# Mutating a minibinder against a Mytilus F5/8 type C domain

The binder covers a surface made mostly of loops, with a few strands and a short helical stretch, where charged side chains mingle with proline, methionine and leucine. This surface belongs to an F5/8 type C domain-containing protein from Mytilus.

Target sequence: METGEVNIALSMTATQSSQFENPSTYGAMFATDGLVPEIQYGYQCTHTGGELTPWLSIDLQNTFKIKKVVLVNRQDGNGERLHDVEVRAGQDGASFSGICGTFEGPGLTGQIVAILCQENTIGRFVRAQILMGRYPEYLSLCEMEVYT

Starting binder, 94 residues: MSFEPKSFESDDEYLEYWIERFARHAEENEPTRRVAQLYVNFLADRPETDEDKRRFLDGFPDEALEAMAAYARDERMEEEYEFVARHIRERRRR

A model of the two together, with the target as the first chain:
């Protein structure tokens, strides 16, 4: 039996709402480079600066019906920063009307989070966003995968 | 379901939100070493007063508290260990 799910986010352009330190170390591109902690040495993770609702977005280049999104949490500690995450899909990178699902958290260090999307989650862009509004939050992902 | 950012009127309301969240987490998860690490790290970082730390710890079942104490001891987090261990002893005297 073939077991191949295809991650359609691989190598796609990612952007994040802000940047912690240097993009060479924490850039949004690390969400889609295919290097995850349990498989590869040399993996790196994205990291926003401190914001109330930080986000990371992936441009899939085409519109898809999205079934599942996988978030790969950081392995170095501070895994609890992954919490109250909403995943949405959108057509233009600015408006995200397509609801996929949520992850309440708090996350464990190294946790791999699978979010099964609501029926008919359709979009070209996929965004993960922390929805907490009192203290600065930091969004860090070692990979964000998208499956149809 | 709620997809709005959560807003809080006070630091106490924010802490209470997390106290309830961690209590649920402890019901849903076995207290492995990584789970205990999560709980001890939050105890060390966010509750500022001894009263707030006790409020946080009150939400955990005994087995989670035991795992937290073991983690703190193994990691040489002396203040956290002493606080958790004292809390366990005080709760068991009832």
């Amino acid at each position: 039996m073939e077991t191949g799910e295809v991650n359609i986010a691989l190598s796609m352009t990612a952007t994040q709402s802000s940047q912690f330190e240097n993009p060479s170390t924490y850039g949004a591109m690390f969400a889609t480079d295919g290097l995850v902690p349990e498989i590869q040495y040399g993996y790196q993770c994205t990291h926003t600066g401190g914001e109330l609702t930080p986000w990371l977005s992936i441009d899939l280049q085409n519109t898809f019906k999205i079934k599942k999104v996988v978030l790969v949490n950081r392995q170095d500690g501070n895994g609890e920063r992954l919490h109250d995450v909403e995943v949405r899909a959108g057509q233009d990178g600015a408006s995200f009307s397509g609801i996929c699902g949520t992850f309440e958290g708090p996350g464990l260090t190294g946790q791999i989070v699978a979010i099964l999307c609501q029926e008919n989650t359709i979009g070209r862009f996929v965004r993960a966003q922390i929805l907490m509004g009192r203290y600065p939050e930091y969004l860090s992902l070692c990979e964000m995968e998208v499956y149809t | 379901m709620s997809f709005e950012p959560k807003s809080f009127e006070s630091d106490d309301e924010y802490l209470e939100y997390w106290i309830e969240r961690f209590a649920r987490h402890a019901e849903e998860n076995e207290p492995t070493r990584r789970v205990a690490q999560l709980y001890v790290n939050f105890l060390a970082d966010r509750p500022e007063t001894d009263e707030d730390k006790r409020r946080f710890l009150d939400g955990f079942p005994d087995e989670a508290l035991e795992a937290m104490a073991a983690y703190a001891r193994d990691e040489r987090m002396e203040e956290e260990y002493e606080f958790v261990a004292r809390h366990i002893r005080e709760r068991r005297r009832r």

Every structure and outcome here comes from computation, and none is confirmed by experiment. Each mutant is built from and compared with the parent sequence, the best design up to that point.

## 1. K6E/W18F

Does K6E/W18F sacrifice binding strength?

Result: Yes, predicted strength falls, and the mutant's placement is uncertain. In the parent, loop residue K6 makes a backbone hydrogen bond with target L131 and touches M132, while W18 in helix 1 rests against target H83, P106 and M132. Either the charge reversal or the smaller ring could be responsible.

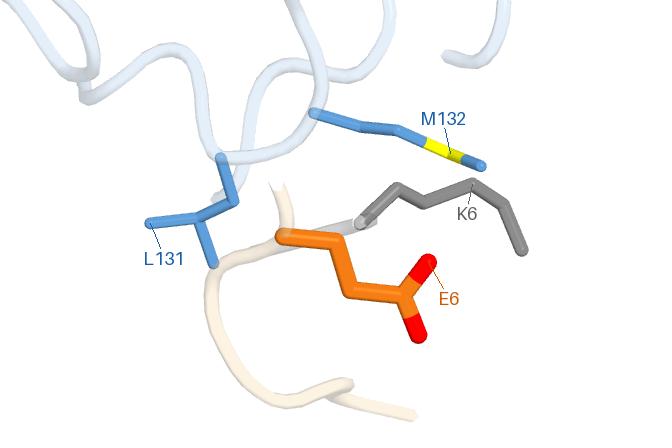
K6E near target L131 and M132, with the old side chain gray, the new one orange and target residues blue. In every panel, a dashed line is a polar contact in that particular model; the text follows the consensus of the predictions, so the two can differ.

## 2. L38A/N41E

Is it true that L38A/N41E would leave binding unaffected?

Result: No, predicted binding rises greatly, and this mutant becomes the parent sequence. In helix 2, L38 lies against target E80, P106 and L108, whereas alanine only grazes the surface. N41 has no stable partner, but glutamate meets target G77 and hydrogen-bonds to the N78 backbone, despite the like charge of E80 nearby. Binder F42 also settles against target E80, and K6 gains a salt bridge to target D84. The helix may sit better, though this pair cannot apportion credit.

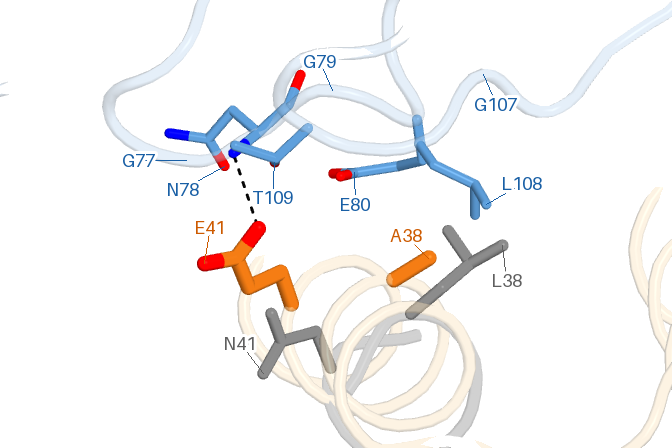
L38A/N41E beside target G77 to E80 and G107 to T109.

## 3. D45S

What does D45S do to the interaction with the target?

Result: It greatly loosens the modelled interaction, leaving no reliable pose. D45 in helix 2 sits near target E80, so removing its negative charge might seem helpful. The contacts do not explain the loss.

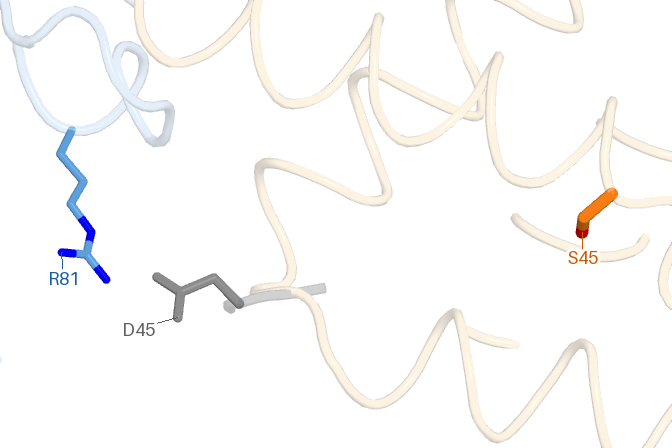
D45S overlaid on the parent's pose, near target R81.

## 4. S10A/Y17D

What happens to affinity when S10A/Y17D is introduced?

Result: Predicted affinity falls sharply, and the binder cannot be placed with confidence. Loop residue S10 only brushes target R134, while Y17 in helix 1 hydrogen-bonds to target D84 and lies against M132. Aspartate would replace that ring with a negative charge near another acid, a plausible cause, though S10A may contribute.

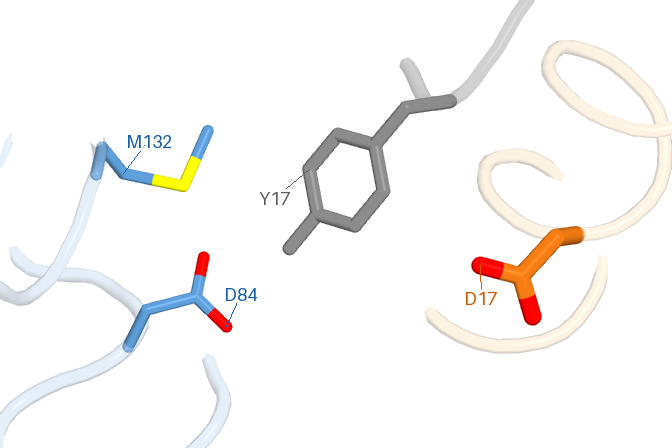
Y17D overlaid on the parent's pose, with target D84 and M132.

## 5. F3G/W18M

Does F3G/W18M rate as positive, negative or null for affinity?

Result: Strongly negative, most likely, with no dependable pose predicted. F3 in the N-terminal loop covers target strand residues E86 and T102, and W18 touches target H83 and M132. Glycine removes one ring and methionine replaces the other with a flexible chain, so lost packing at either site could matter.

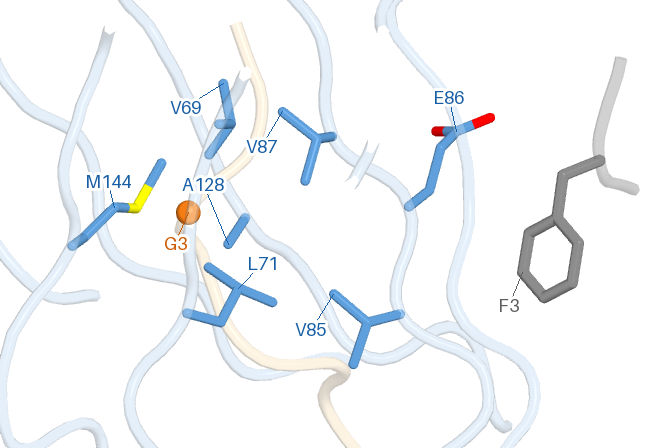
F3G overlaid on the parent's pose, near target V85, E86 and V87.

## 6. R86E

Does R86E cost the binder any strength?

Result: Yes, predicted strength drops. Binder position 86 lies in helix 5, and neither arginine nor glutamate keeps a contact with the target. An effect on overall charge or folding is possible, but the interface offers no explanation.

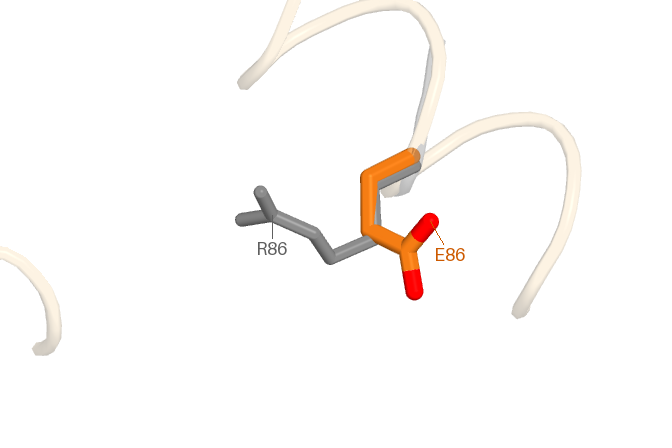
R86E, with no target residue close enough to draw.

## 7. F22Y/R34E

Would F22Y/R34E leave binding unaffected?

Result: Yes, predicted binding is essentially unaffected, and the parent is kept. Tyrosine at 22 in helix 1 rests on target P106 just as phenylalanine does. R34 in helix 2 lies against target L108 and hydrogen-bonds to the T109 backbone, while glutamate hardly reaches either. Those arginine contacts appear dispensable, unless the tyrosine compensates.

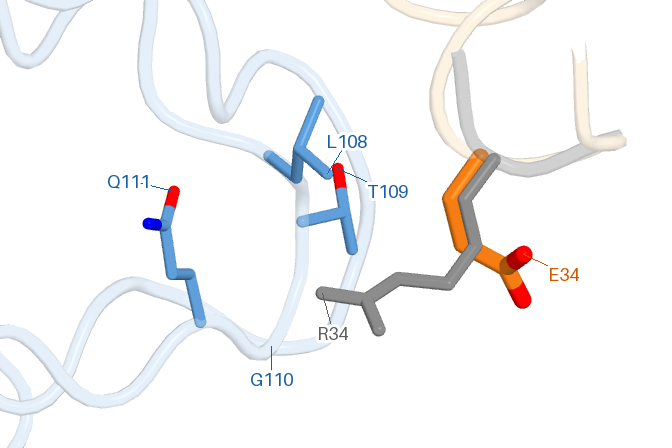
R34E beside target L108 to Q111.

## 8. P5I/Y14M

How does P5I/Y14M affect the interaction?

Result: It loosens the predicted interaction greatly, and the pose becomes uncertain. Loop residue P5 only skims target L131, whereas Y14 in helix 1 spreads across target M132, R134 and Y135. Methionine may not replace that broad aromatic face, and losing proline could also make the loop less rigid.

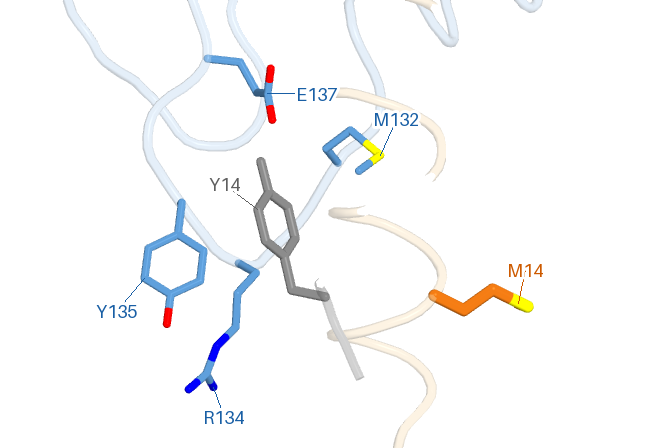
Y14M overlaid on the parent's pose, with target M132, R134, Y135 and E137.

## 9. K6E/W18Q

What becomes of affinity with K6E/W18Q?

Result: Computed affinity falls steeply, and no trustworthy pose emerges. K6E puts an acid where lysine pairs with target D84, and W18Q withdraws the large ring from target H83 and M132. Both changes could hurt, and this mutant cannot separate them.

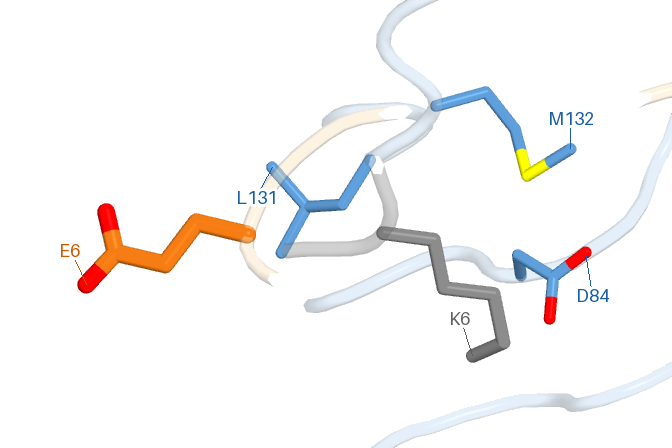
K6E overlaid on the parent's pose, with target D84, L131 and M132.

## 10. E41R

Is E41R positive, negative or null for affinity?

Result: Strongly negative, by prediction. Although arginine could in principle pair with target E80, it makes only glancing contact with G77, N78 and E80. The hydrogen bond to the N78 backbone disappears, and binder F42 leaves E80. Fitting this target loop seems to matter more than complementing its charge.

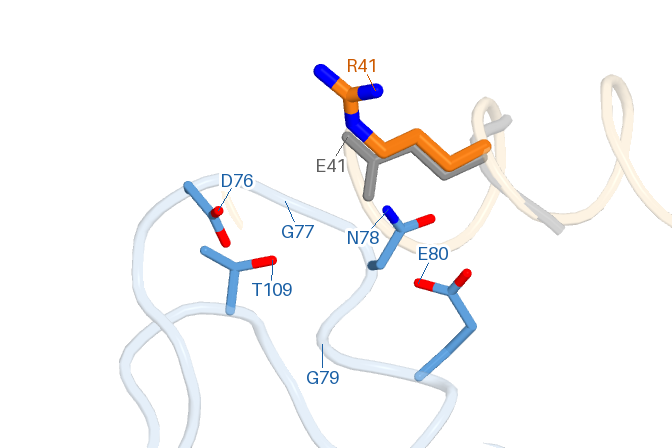
E41R beside target D76 to E80 and T109.

## 11. R21S

Does R21S sacrifice binding strength?

Result: Yes, a great deal of predicted strength is lost. From helix 1, R21 forms salt bridges with target D84 and E104, hydrogen-bonds to the E104 backbone and leans on P106. Serine scarcely reaches the surface, suggesting that this acidic patch needs a long, positive side chain.

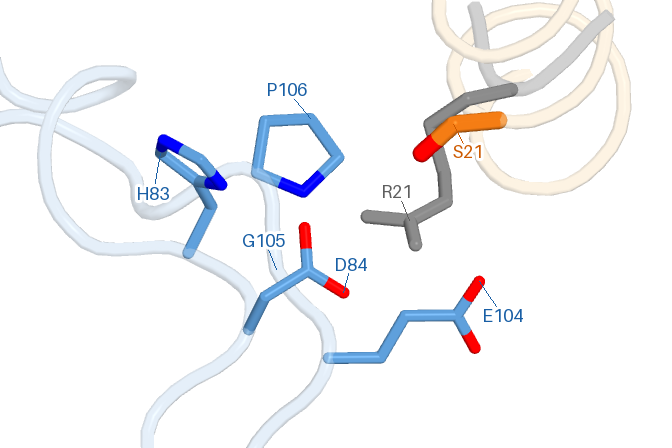
R21S with target H83, D84 and E104 to P106.

## 12. F22L/R46K

Is it true that F22L/R46K would make no difference to binding?

Result: No, predicted binding drops sharply. Leucine at 22 still touches target P106, but lysine at 46 in helix 2 loses the salt bridge that arginine makes with target E137. Arginine's longer reach and broader charged group may be needed, although losing the ring at 22 could also count.

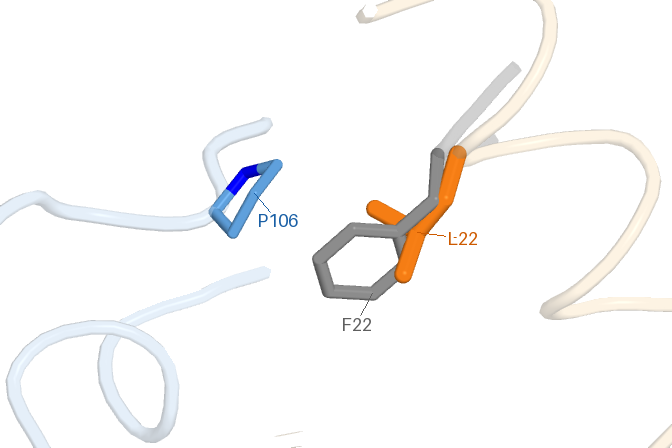
F22L beside target P106.

## 13. K6E

What does K6E alone do to the interaction?

Result: It greatly loosens the modelled interaction. Backbone hydrogen bonds to target L131 and G133 survive, but the salt bridge to D84 goes. Farther away, binder R46 parts from target E137 and binder E41 from target G77. An acid near target D84 probably shifts the binder unfavorably, which may also help explain mutants 1 and 9.

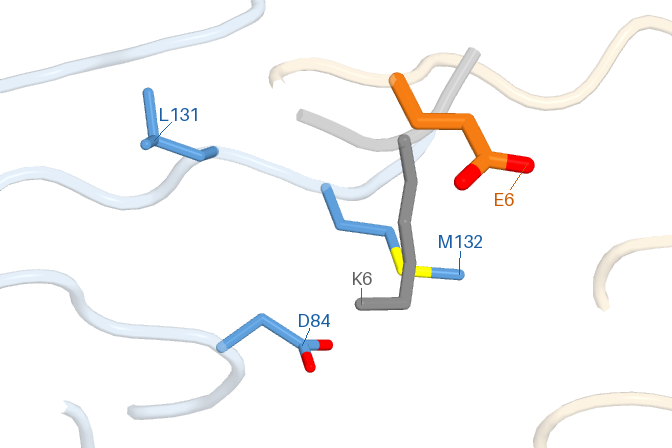
K6E with target D84, L131 and M132.

## 14. F22Q/R34H

What happens to affinity when the binder carries F22Q/R34H?

Result: Predicted affinity falls far, and the placement is unreliable. Glutamine removes the ring that covers target P106, while histidine shortens the side chain reaching target L108 and T109. Since mutant 7 tolerates losing R34, the ring is the likelier cause, but neither mutation is tested alone.

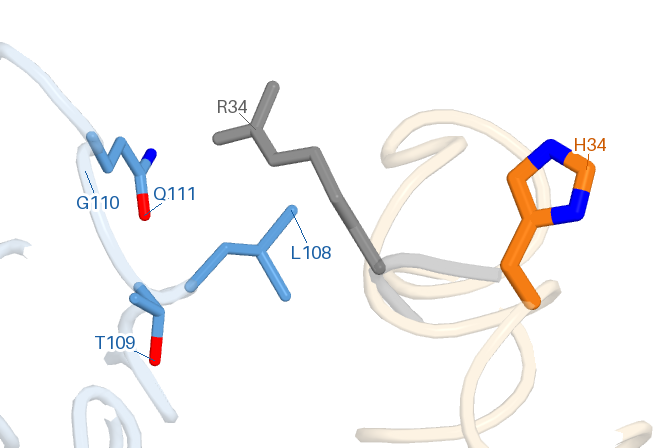
R34H overlaid on the parent's pose, beside target L108 to Q111.

## 15. E41L

Should E41L be rated positive, negative or null for affinity?

Result: Negative, according to the prediction. Leucine removes the like charge near target E80, but it cannot hydrogen-bond to the N78 backbone and only grazes that loop. Together with E41R, this suggests that glutamate's hydrogen bond outweighs any repulsion.

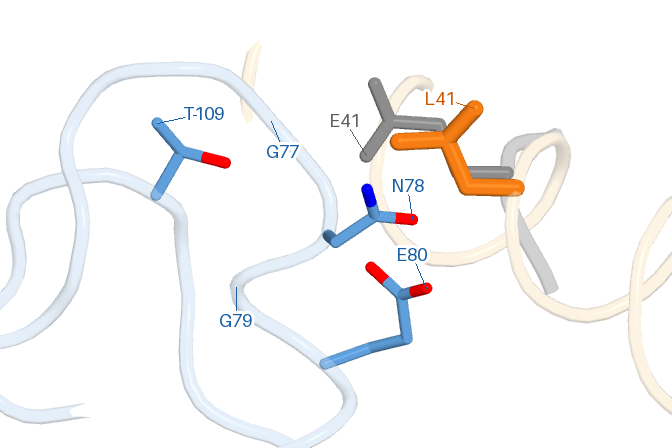
E41L beside target G77 to E80 and T109.

## 16. S10N

Does S10N give up binding strength?

Result: Yes, predicted strength falls greatly. Serine and asparagine both just brush target R134, yet binder F8 loses its backbone hydrogen bond to that residue. Serine may shape the loop leading into helix 1, an indirect role that would also fit mutant 4.

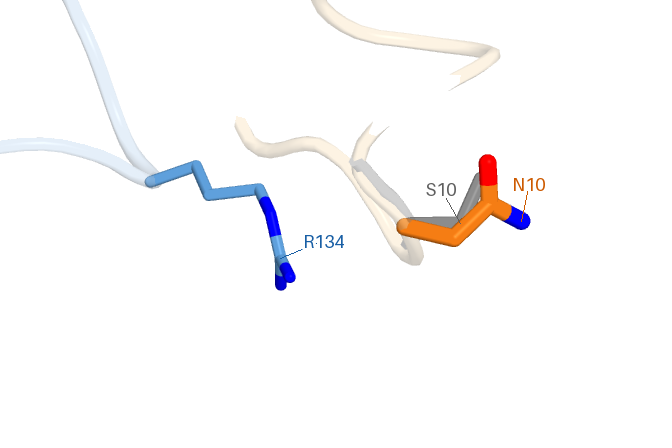
S10N near target R134.

## 17. W18R

Would binding be unaffected by W18R?

Result: No, predicted binding rises, and this mutant becomes the parent sequence. Tryptophan rests against target H83 and M132. Arginine keeps the H83 contact and adds hydrogen bonds to H83 and the E80 backbone, while binder Y17 closes on target D84 and binder F22 on target E80. The new polar contacts apparently outweigh the losses, which include the K6 salt bridge and contacts with target Y135. K6E may therefore hurt more by adding an acid than by breaking that bridge.

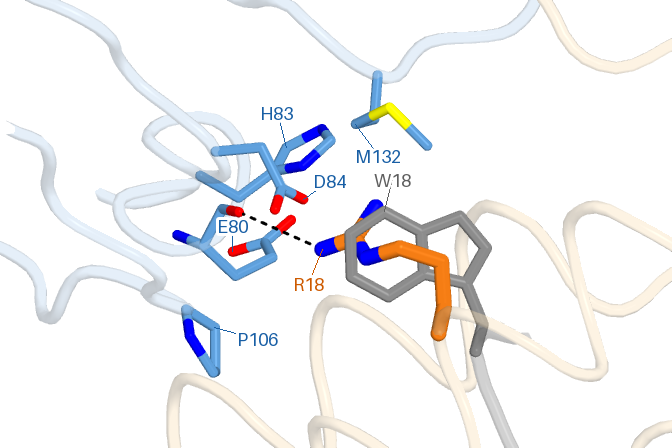
W18R with target E80, H83, D84, P106 and M132.

## 18. R18Q

What does R18Q do to the interaction?

Result: It greatly loosens the predicted interaction, and the pose is in doubt. Glutamine can form hydrogen bonds, but it is shorter and uncharged, and probably cannot span target H83 and the E80 backbone as arginine does. Polarity alone seems insufficient here.

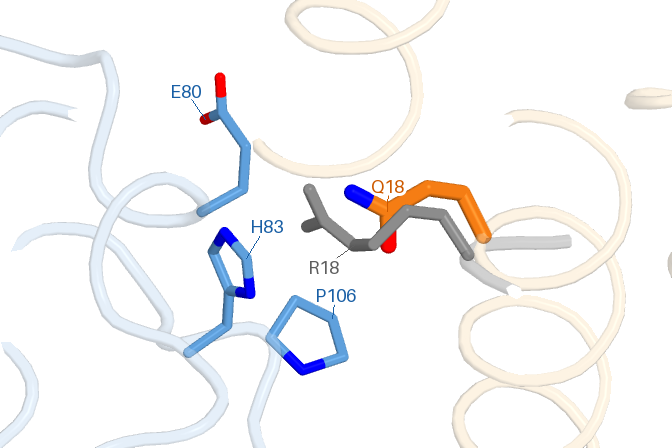
R18Q with target E80, H83 and P106.

## What the target wants

The best design is mutant 17, which carries W18R/L38A/N41E. It has a confidently modelled interface and is predicted to bind far better than the starting binder.

Final sequence: MSFEPKSFESDDEYLEYRIERFARHAEENEPTRRVAQAYVEFLADRPETDEDKRRFLDGFPDEALEAMAAYARDERMEEEYEFVARHIRERRRR

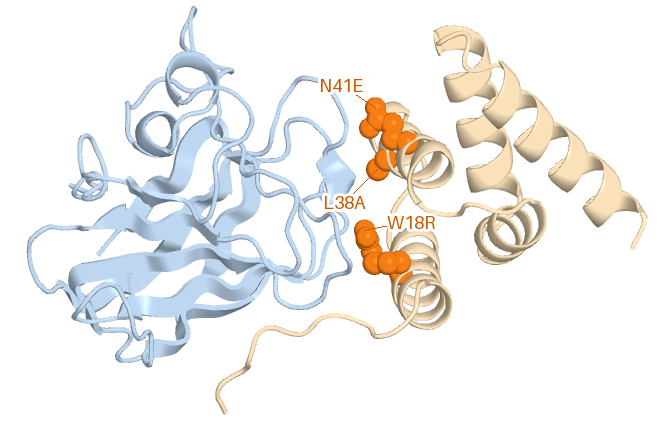
The final complex, with the target pale blue, the binder pale orange and side chains that differ from the start as orange spheres.

The predictions favor long, positive side chains on helix 1: R18 for target H83 and the E80 backbone, and R21 beside target E104. On helix 2, they favor E41 for the target N78 backbone, in a setting that includes A38, and probably R46 for target E137.

Aromatic residues also appear to carry the interface, though the evidence comes from paired mutations. Binder F3 covers target E86 and T102, Y14 meets R134, Y17 meets D84 and M132, and phenylalanine or tyrosine at 22 covers P106. The binder's N-terminal loop makes backbone hydrogen bonds to target L131 and G133, and does best with K6 and S10 kept. Binder position 34 seems more forgiving.

The predictions argue against acids at binder positions 6 and 86, glutamine at 18, serine at 21 and asparagine at 10. They also argue against replacing E41 or D45 merely because target E80 is close, since every such replacement tried lowers predicted affinity.